# Mutating a nanobody against an IPT/TIG domain protein

The surface this nanobody covers is a largely nonpolar patch of beta strands, bordered by a loop with exposed backbone. It belongs to an IPT/TIG domain-containing protein from Betaproteobacteria. All structures and outcomes here come from a prediction model, so real binding may differ.

Target sequence: MNFLKLRRVVWATLFVCGTAMAAPHASVPSVATVGRPVAVTGGGFNPGALISVRVTGPGDTVSMAAVVVAADGSLTHTLVVAQDGAHRVQLLLADGSAATPELLFQATR

Starting nanobody: EVQLVESGGGLVQAGGSLRLSCVASGITIENNLMAWYRQPPGNERDWVATILNEVTAAADSVKGRFTVSRDNAKNTLYLQMNSLEPEDTATYYCWDVTNDIWGQGTLVTVSS

Modelled complex:
Amino acid sequence: MNFLKLRRVVWATLFVCGTAMAAPHASVPSVATVGRPVAVTGGGFNPGALISVRVTGPGDTVSMAAVVVAADGSLTHTLVVAQDGAHRVQLLLADGSAATPELLFQATR
Amino acid sequence: EVQLVESGGGLVQAGGSLRLSCVASGITIENNLMAWYRQPPGNERDWVATILNEVTAAADSVKGRFTVSRDNAKNTLYLQMNSLEPEDTATYYCWDVTNDIWGQGTLVTVSS
């Protein structure tokens, strides 16, 4: 057995057995423009997992979108909102529980 | 009034199949985050499966055996349960996560 195969196994083990996964986290710009894209970004999620993005806007309007977590545990989701005012973004795990603290942003015209 | 009503539970032998239904009234579930939970006798509720639009997820204990689906024309959520095991014995609940509405549950008993 050559040492190159052992070294490759060690490298793969180190990548697979890396540090414990970071806690799920997400962010959104605190101010956004109505009709323009707003990026919700995050990390520390399980790769391939279903994350639901719930957006609650003025007048208790609610929308839901599905995002599948990238192989590196990250996610990105683009929002476009139609109303000015306060919006709340909640990321949900597949079981319906909160994955991260609620995010807030203000939409302006 | 908004209601979710589960049906299709019953007694089945291990290895058998059942399909649970959850009929919604007072709301349209087409764009909602919908989930199935189950409560084994004497235990807490456990997550089973979830659907949003065309994307689904299931608990590891039921992956490959249980399939969640939705018929938007009938405003109905389904859980197809195959290869049932005695450990699947529970009351199964439908949950509209978007609106935070629970059904009353349907009992599934799997005999060995």

Numbering runs sequentially along each chain, without an antibody numbering scheme. On the target's strands, binder residues L33, L52, V55, A57 and T98 together cover L50, S52, M64, A65 and A66. The binder's Y37, W47, T50, W95 and V97 meet the target's A94–G96 loop. Each mutant is compared with the baseline, the best design so far.

## L33→I

What does an isomer of leucine do in CDR1? With L33→I, predicted affinity falls sharply. The binder's L33 rests against target S52 and M64, whereas the mutant has no reliable pose. Isoleucine is just as greasy but branches closer to the backbone, so shape probably matters here.

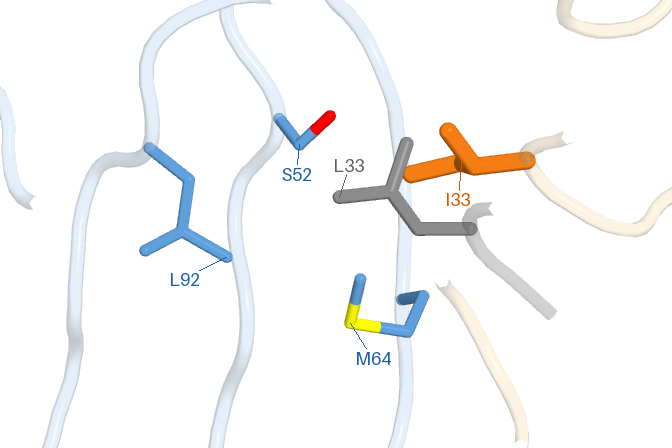
L33→I near target S52, M64 and L92, with the old side chain gray, the new one orange and target residues blue. Dashes in these pictures mark polar contacts in a single prediction; the text follows the consensus of the predictions, so the two can differ.

## T50→G

Can CDR2 do without this threonine? T50→G is predicted to be very damaging. Binder T50 lies against target A94 and hydrogen bonds to its backbone. Glycine has no side chain for either job, which may be why the model cannot place the mutant with confidence.

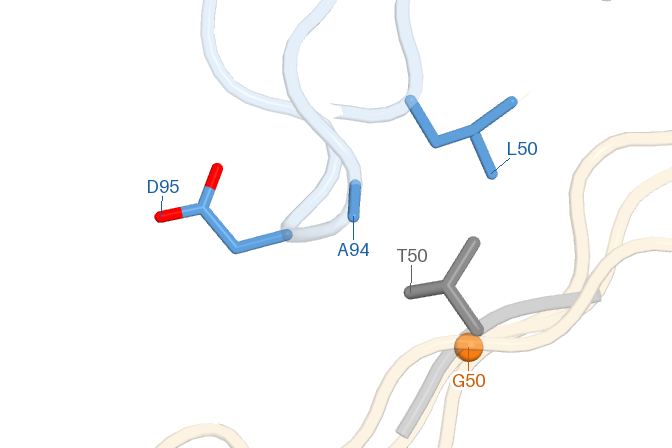
T50→G beside target L50, A94 and D95.

## T50→H

What about a larger polar residue there? Predicted binding is greatly reduced by T50→H, and the docking becomes uncertain. Histidine can form hydrogen bonds, but its ring may not fit where threonine meets target A94.

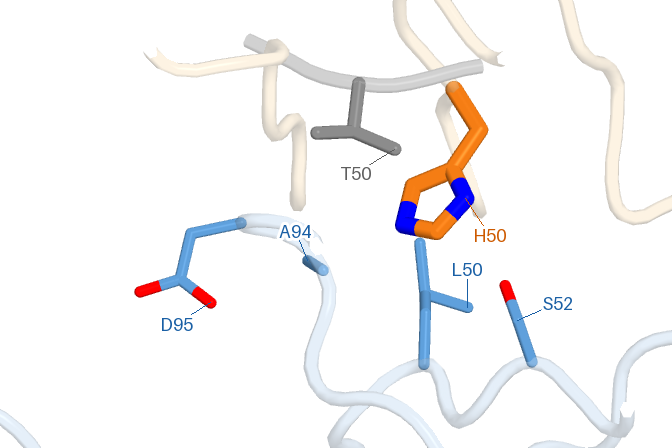
T50→H with target L50, S52, A94 and D95.

## L52→G

How does removing a CDR2 leucine play out? L52→G brings a steep fall in predicted affinity. Binder L52 spans target S52, M64, A65 and A66. Glycine would leave that stretch uncovered, a likely reason no dependable pose emerges.

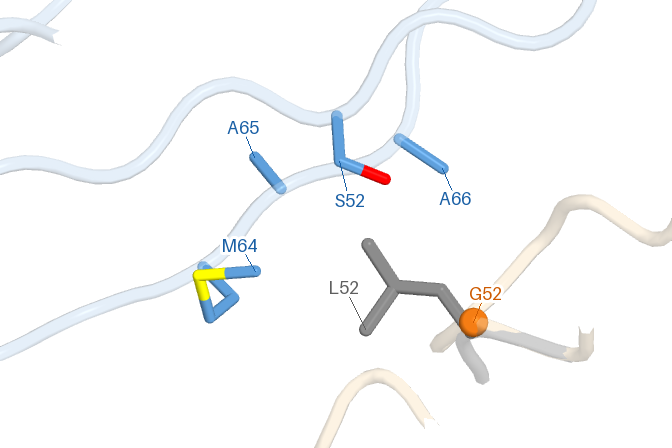
L52→G laid onto the baseline pose, with target S52, M64, A65 and A66.

## N53→G

And glycine at the next position? N53→G leaves predicted binding essentially unchanged. Neither the binder's asparagine nor its replacement holds a steady contact with the target, so there seems little to lose or gain. The baseline keeps N53.

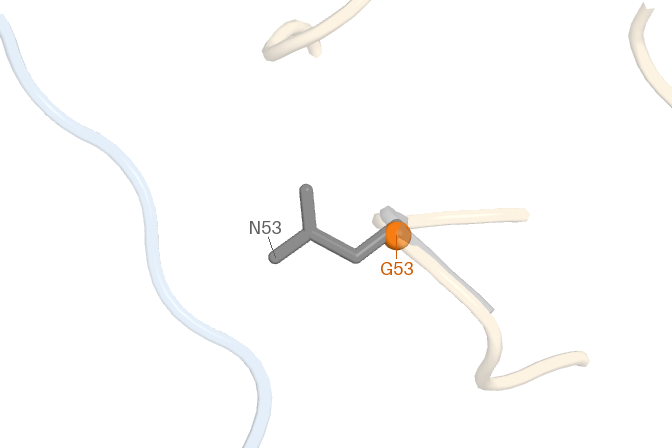
N53→G, with the baseline laid onto the mutant's pose and no target residue near enough to draw.

## L52→R

How does a long, charged side chain compare with leucine? L52→R is predicted to be severely damaging, and the complex is no longer well defined. The target residues under binder L52, including M64, A65 and A66, offer no opposite charge, so burying arginine there is probably costly.

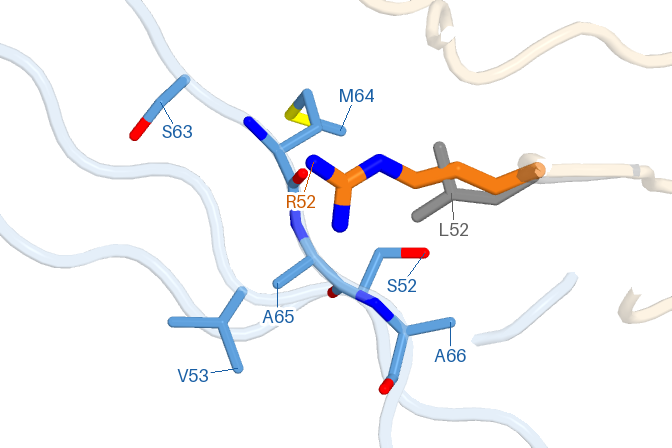
L52→R laid onto the baseline pose, with target S52, V53 and S63 through A66.

## L52→H

What does a small aromatic ring do in the same place? Predicted affinity rises with L52→H. The histidine keeps leucine's contacts with target S52, M64, A65 and A66, reaches target L50 as well, and hydrogen bonds to S52. A compact ring with polar nitrogens seems well matched to a serine surrounded by nonpolar groups.

Nearby, binder V55 trades target A66 for V68, and binder A57 loses its contact with target L50. H52 joins the baseline.

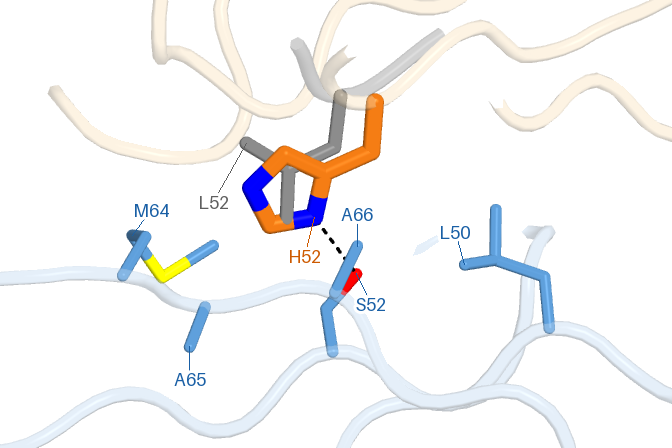
L52→H among target L50, S52, M64, A65 and A66.

## V97→M

What happens when a CDR3 valine grows longer? V97→M greatly reduces predicted binding. In the new baseline, binder V97 only grazes target R54, L92 and G96, and methionine finds no stable contact at all. Packing is also lost between binder L33 and target L92, and between binder H52 and target L50 and S52. The longer chain may be unsettling the interface as a whole.

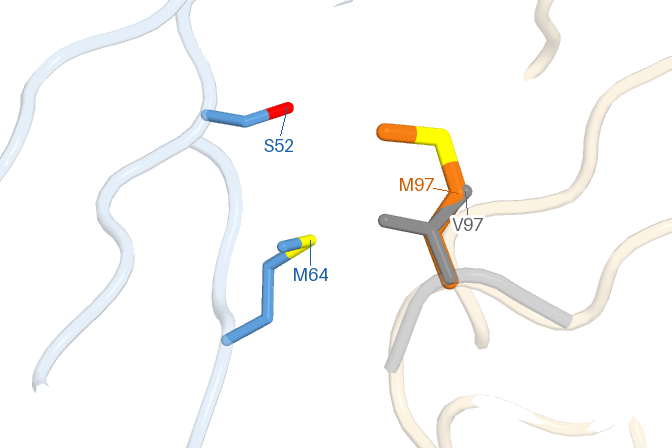
V97→M near target S52 and M64, with the baseline laid onto the mutant's pose.

## L33→I with H52 in place

Does isoleucine behave differently on this baseline? L33→I again causes a large drop in predicted affinity. Binder L33 now sits against target M64 and L92, and the mutant once more lacks a trustworthy pose. The same result on two backgrounds suggests a poor fit for early branching.

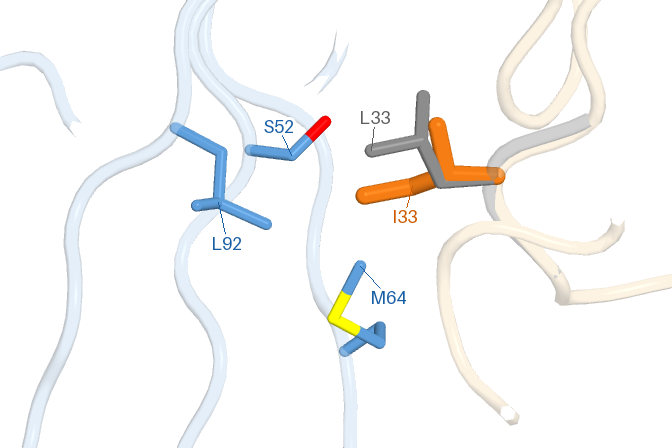
L33→I laid onto the baseline pose, beside target S52, M64 and L92.

## H52→Y

How does a bigger ring fare? H52→Y is predicted to be highly damaging, leaving the binder's placement in doubt. Tyrosine carries its polar group much farther out than histidine does. It may be too long to lie over target M64–A66 and still hydrogen bond to S52.

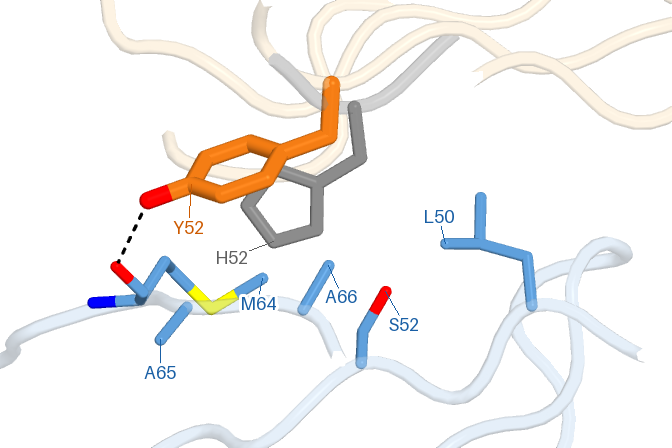
H52→Y with target L50, S52, M64, A65 and A66.

## A57→Q

What if a CDR2 alanine becomes long and polar? Predicted binding is much reduced with A57→Q. Binder A57 only brushes target A94, while the glutamine mutant fails to settle into a clear pose. That light contact does little to explain the loss, though space may be tight.

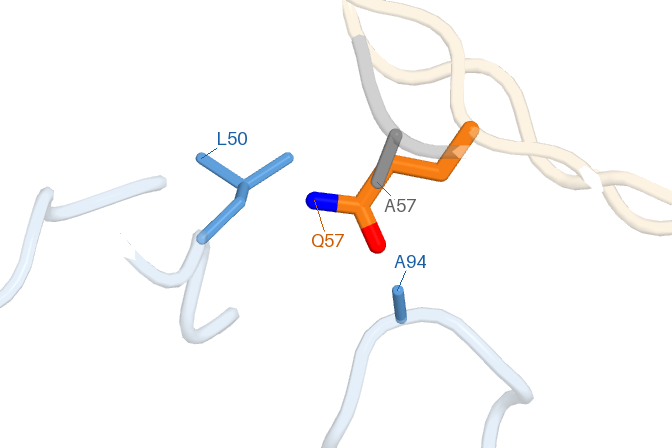
A57→Q near target L50 and A94.

## A57→L

Is a nonpolar replacement any different? With A57→L, predicted affinity also plunges, and the pose is again unreliable. Since polar and greasy replacements fare alike, size is the likelier problem near target A94.

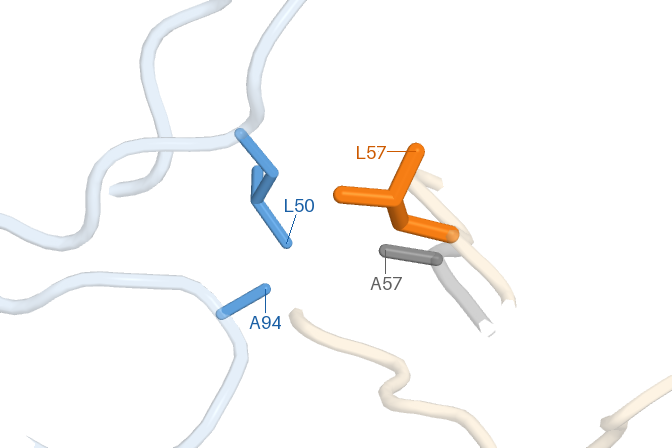
A57→L near target L50 and A94.

## V55→P

What does proline do to CDR2? V55→P is predicted to do heavy damage. Binder V55 nestles against target L50 and V68, a natural hydrophobic match, but the mutant cannot be docked convincingly. Proline restricts the backbone and removes its NH, so it may distort the loop that also carries H52.

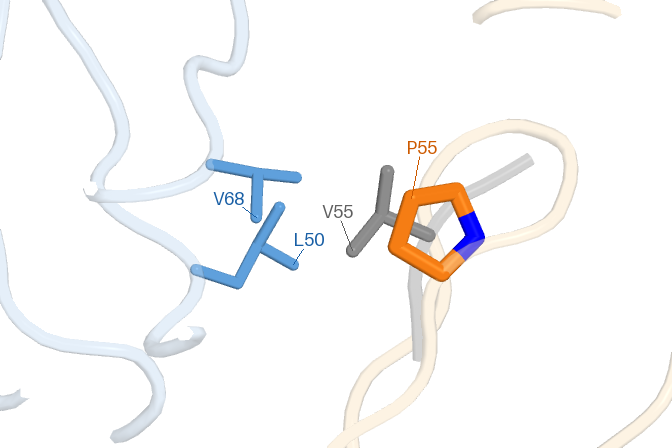
V55→P beside target L50 and V68.

## H52→Q

Can an amide stand in for the histidine ring? H52→Q lowers predicted affinity drastically, and no firm pose remains. Glutamine could in principle hydrogen bond to target S52, but it is flexible and offers less surface to L50 and M64–A66. Since leucine does give a workable pose, good packing appears to come first here.

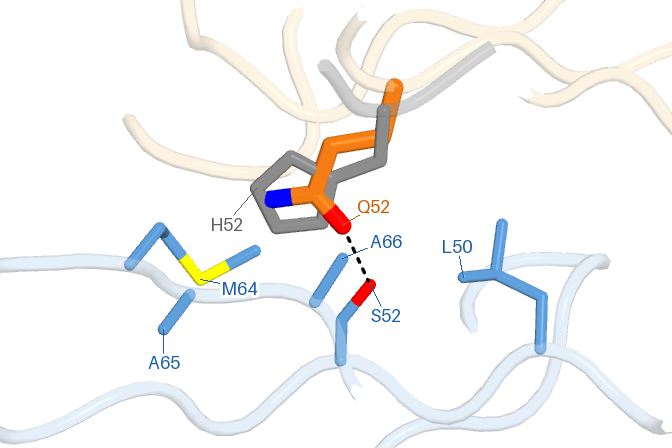
H52→Q with target L50, S52, M64, A65 and A66.

## L33→S

How does a small polar residue fare in CDR1? Predicted binding is strongly reduced by L33→S, with the arrangement of the two chains left uncertain. Serine is probably too short and too polar to replace the binder's leucine against target M64 and L92.

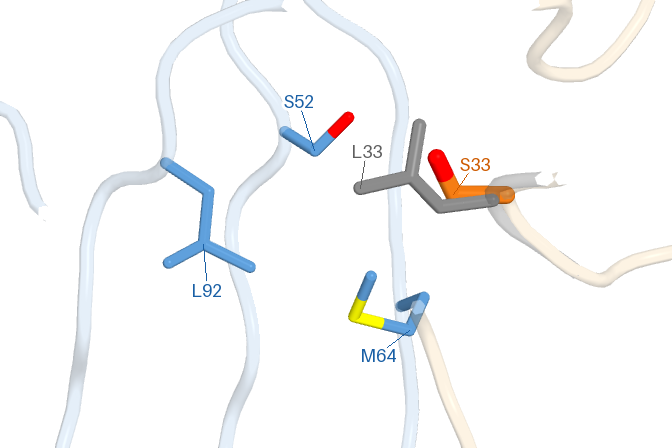
L33→S laid onto the baseline pose, with target S52, M64 and L92.

## L33→M

What about an unbranched nonpolar chain? L33→M is predicted to be highly advantageous. Where binder L33 touches target M64 and L92, methionine touches S52, M64 and A94, linking the strands to the loop. Binder W47 also gains a hydrogen bond to the backbone of target A94.

Reach and flexibility may let methionine fill a space that leucine fits less well and that suits neither isoleucine nor serine. M33 joins H52 in the baseline.

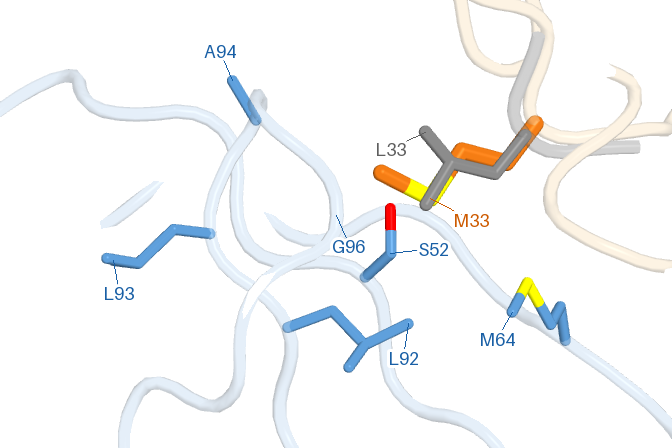
L33→M among target S52, M64, L92, L93, A94 and G96.

## T98→K

What does lysine do in CDR3? Predicted binding is improved by T98→K. Binder T98 contacts target M64, and lysine keeps that contact while extending to V62. No salt bridge appears for it, so the gain probably comes from its long hydrocarbon stem lying across two nonpolar residues. K98 is carried forward.

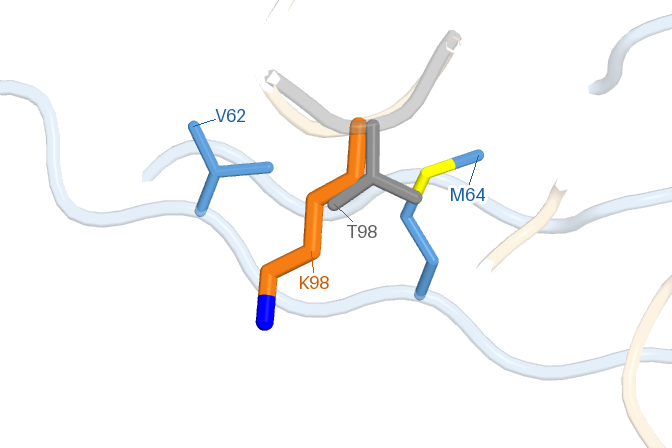
T98→K beside target V62 and M64, with the baseline laid onto the mutant's pose.

## The resulting design

The best design overall carries L33→M/L52→H/T98→K. Its predicted binding is far better than that of the start, and its interface is modelled with confidence.

Final nanobody: EVQLVESGGGLVQAGGSLRLSCVASGITIENNMMAWYRQPPGNERDWVATIHNEVTAAADSVKGRFTVSRDNAKNTLYLQMNSLEPEDTATYYCWDVKNDIWGQGTLVTVSS

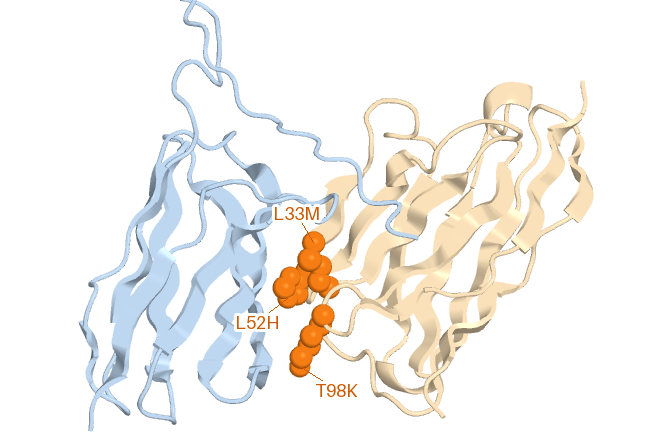
The final complex, with the target pale blue, the binder pale orange and the mutated side chains as orange spheres.

## What this target wants from a binder

On the target's strands, the predictions favor closely fitted side chains. Binder position 33 does best with flexible, nonpolar methionine, touching target S52, M64 and A94. Position 52 does best with histidine, which covers target L50 and M64–A66 while hydrogen bonding to S52. Valine at 55 suits target L50 and V68, and lysine at 98 reaches V62 and M64.

At the target's loop, the predictions favor keeping binder T50 and its hydrogen bond to the A94 backbone. In the final model, binder Y37 bonds to the backbone of target D95, W47 lies against A94 and D95, and W95 meets G96. Binder D46 also forms a salt bridge with target R7, although none of these four positions is tested by mutation. Binder N53 ends up touching target A66, but glycine is predicted to be tolerated there in the starting design.

The predictions argue against isoleucine or serine at binder position 33, glycine or histidine at 50, and glycine, arginine, tyrosine or glutamine at 52. They also disfavor proline at 55 and extra bulk at 57 or 97, where small side chains are best left alone even though they make little contact.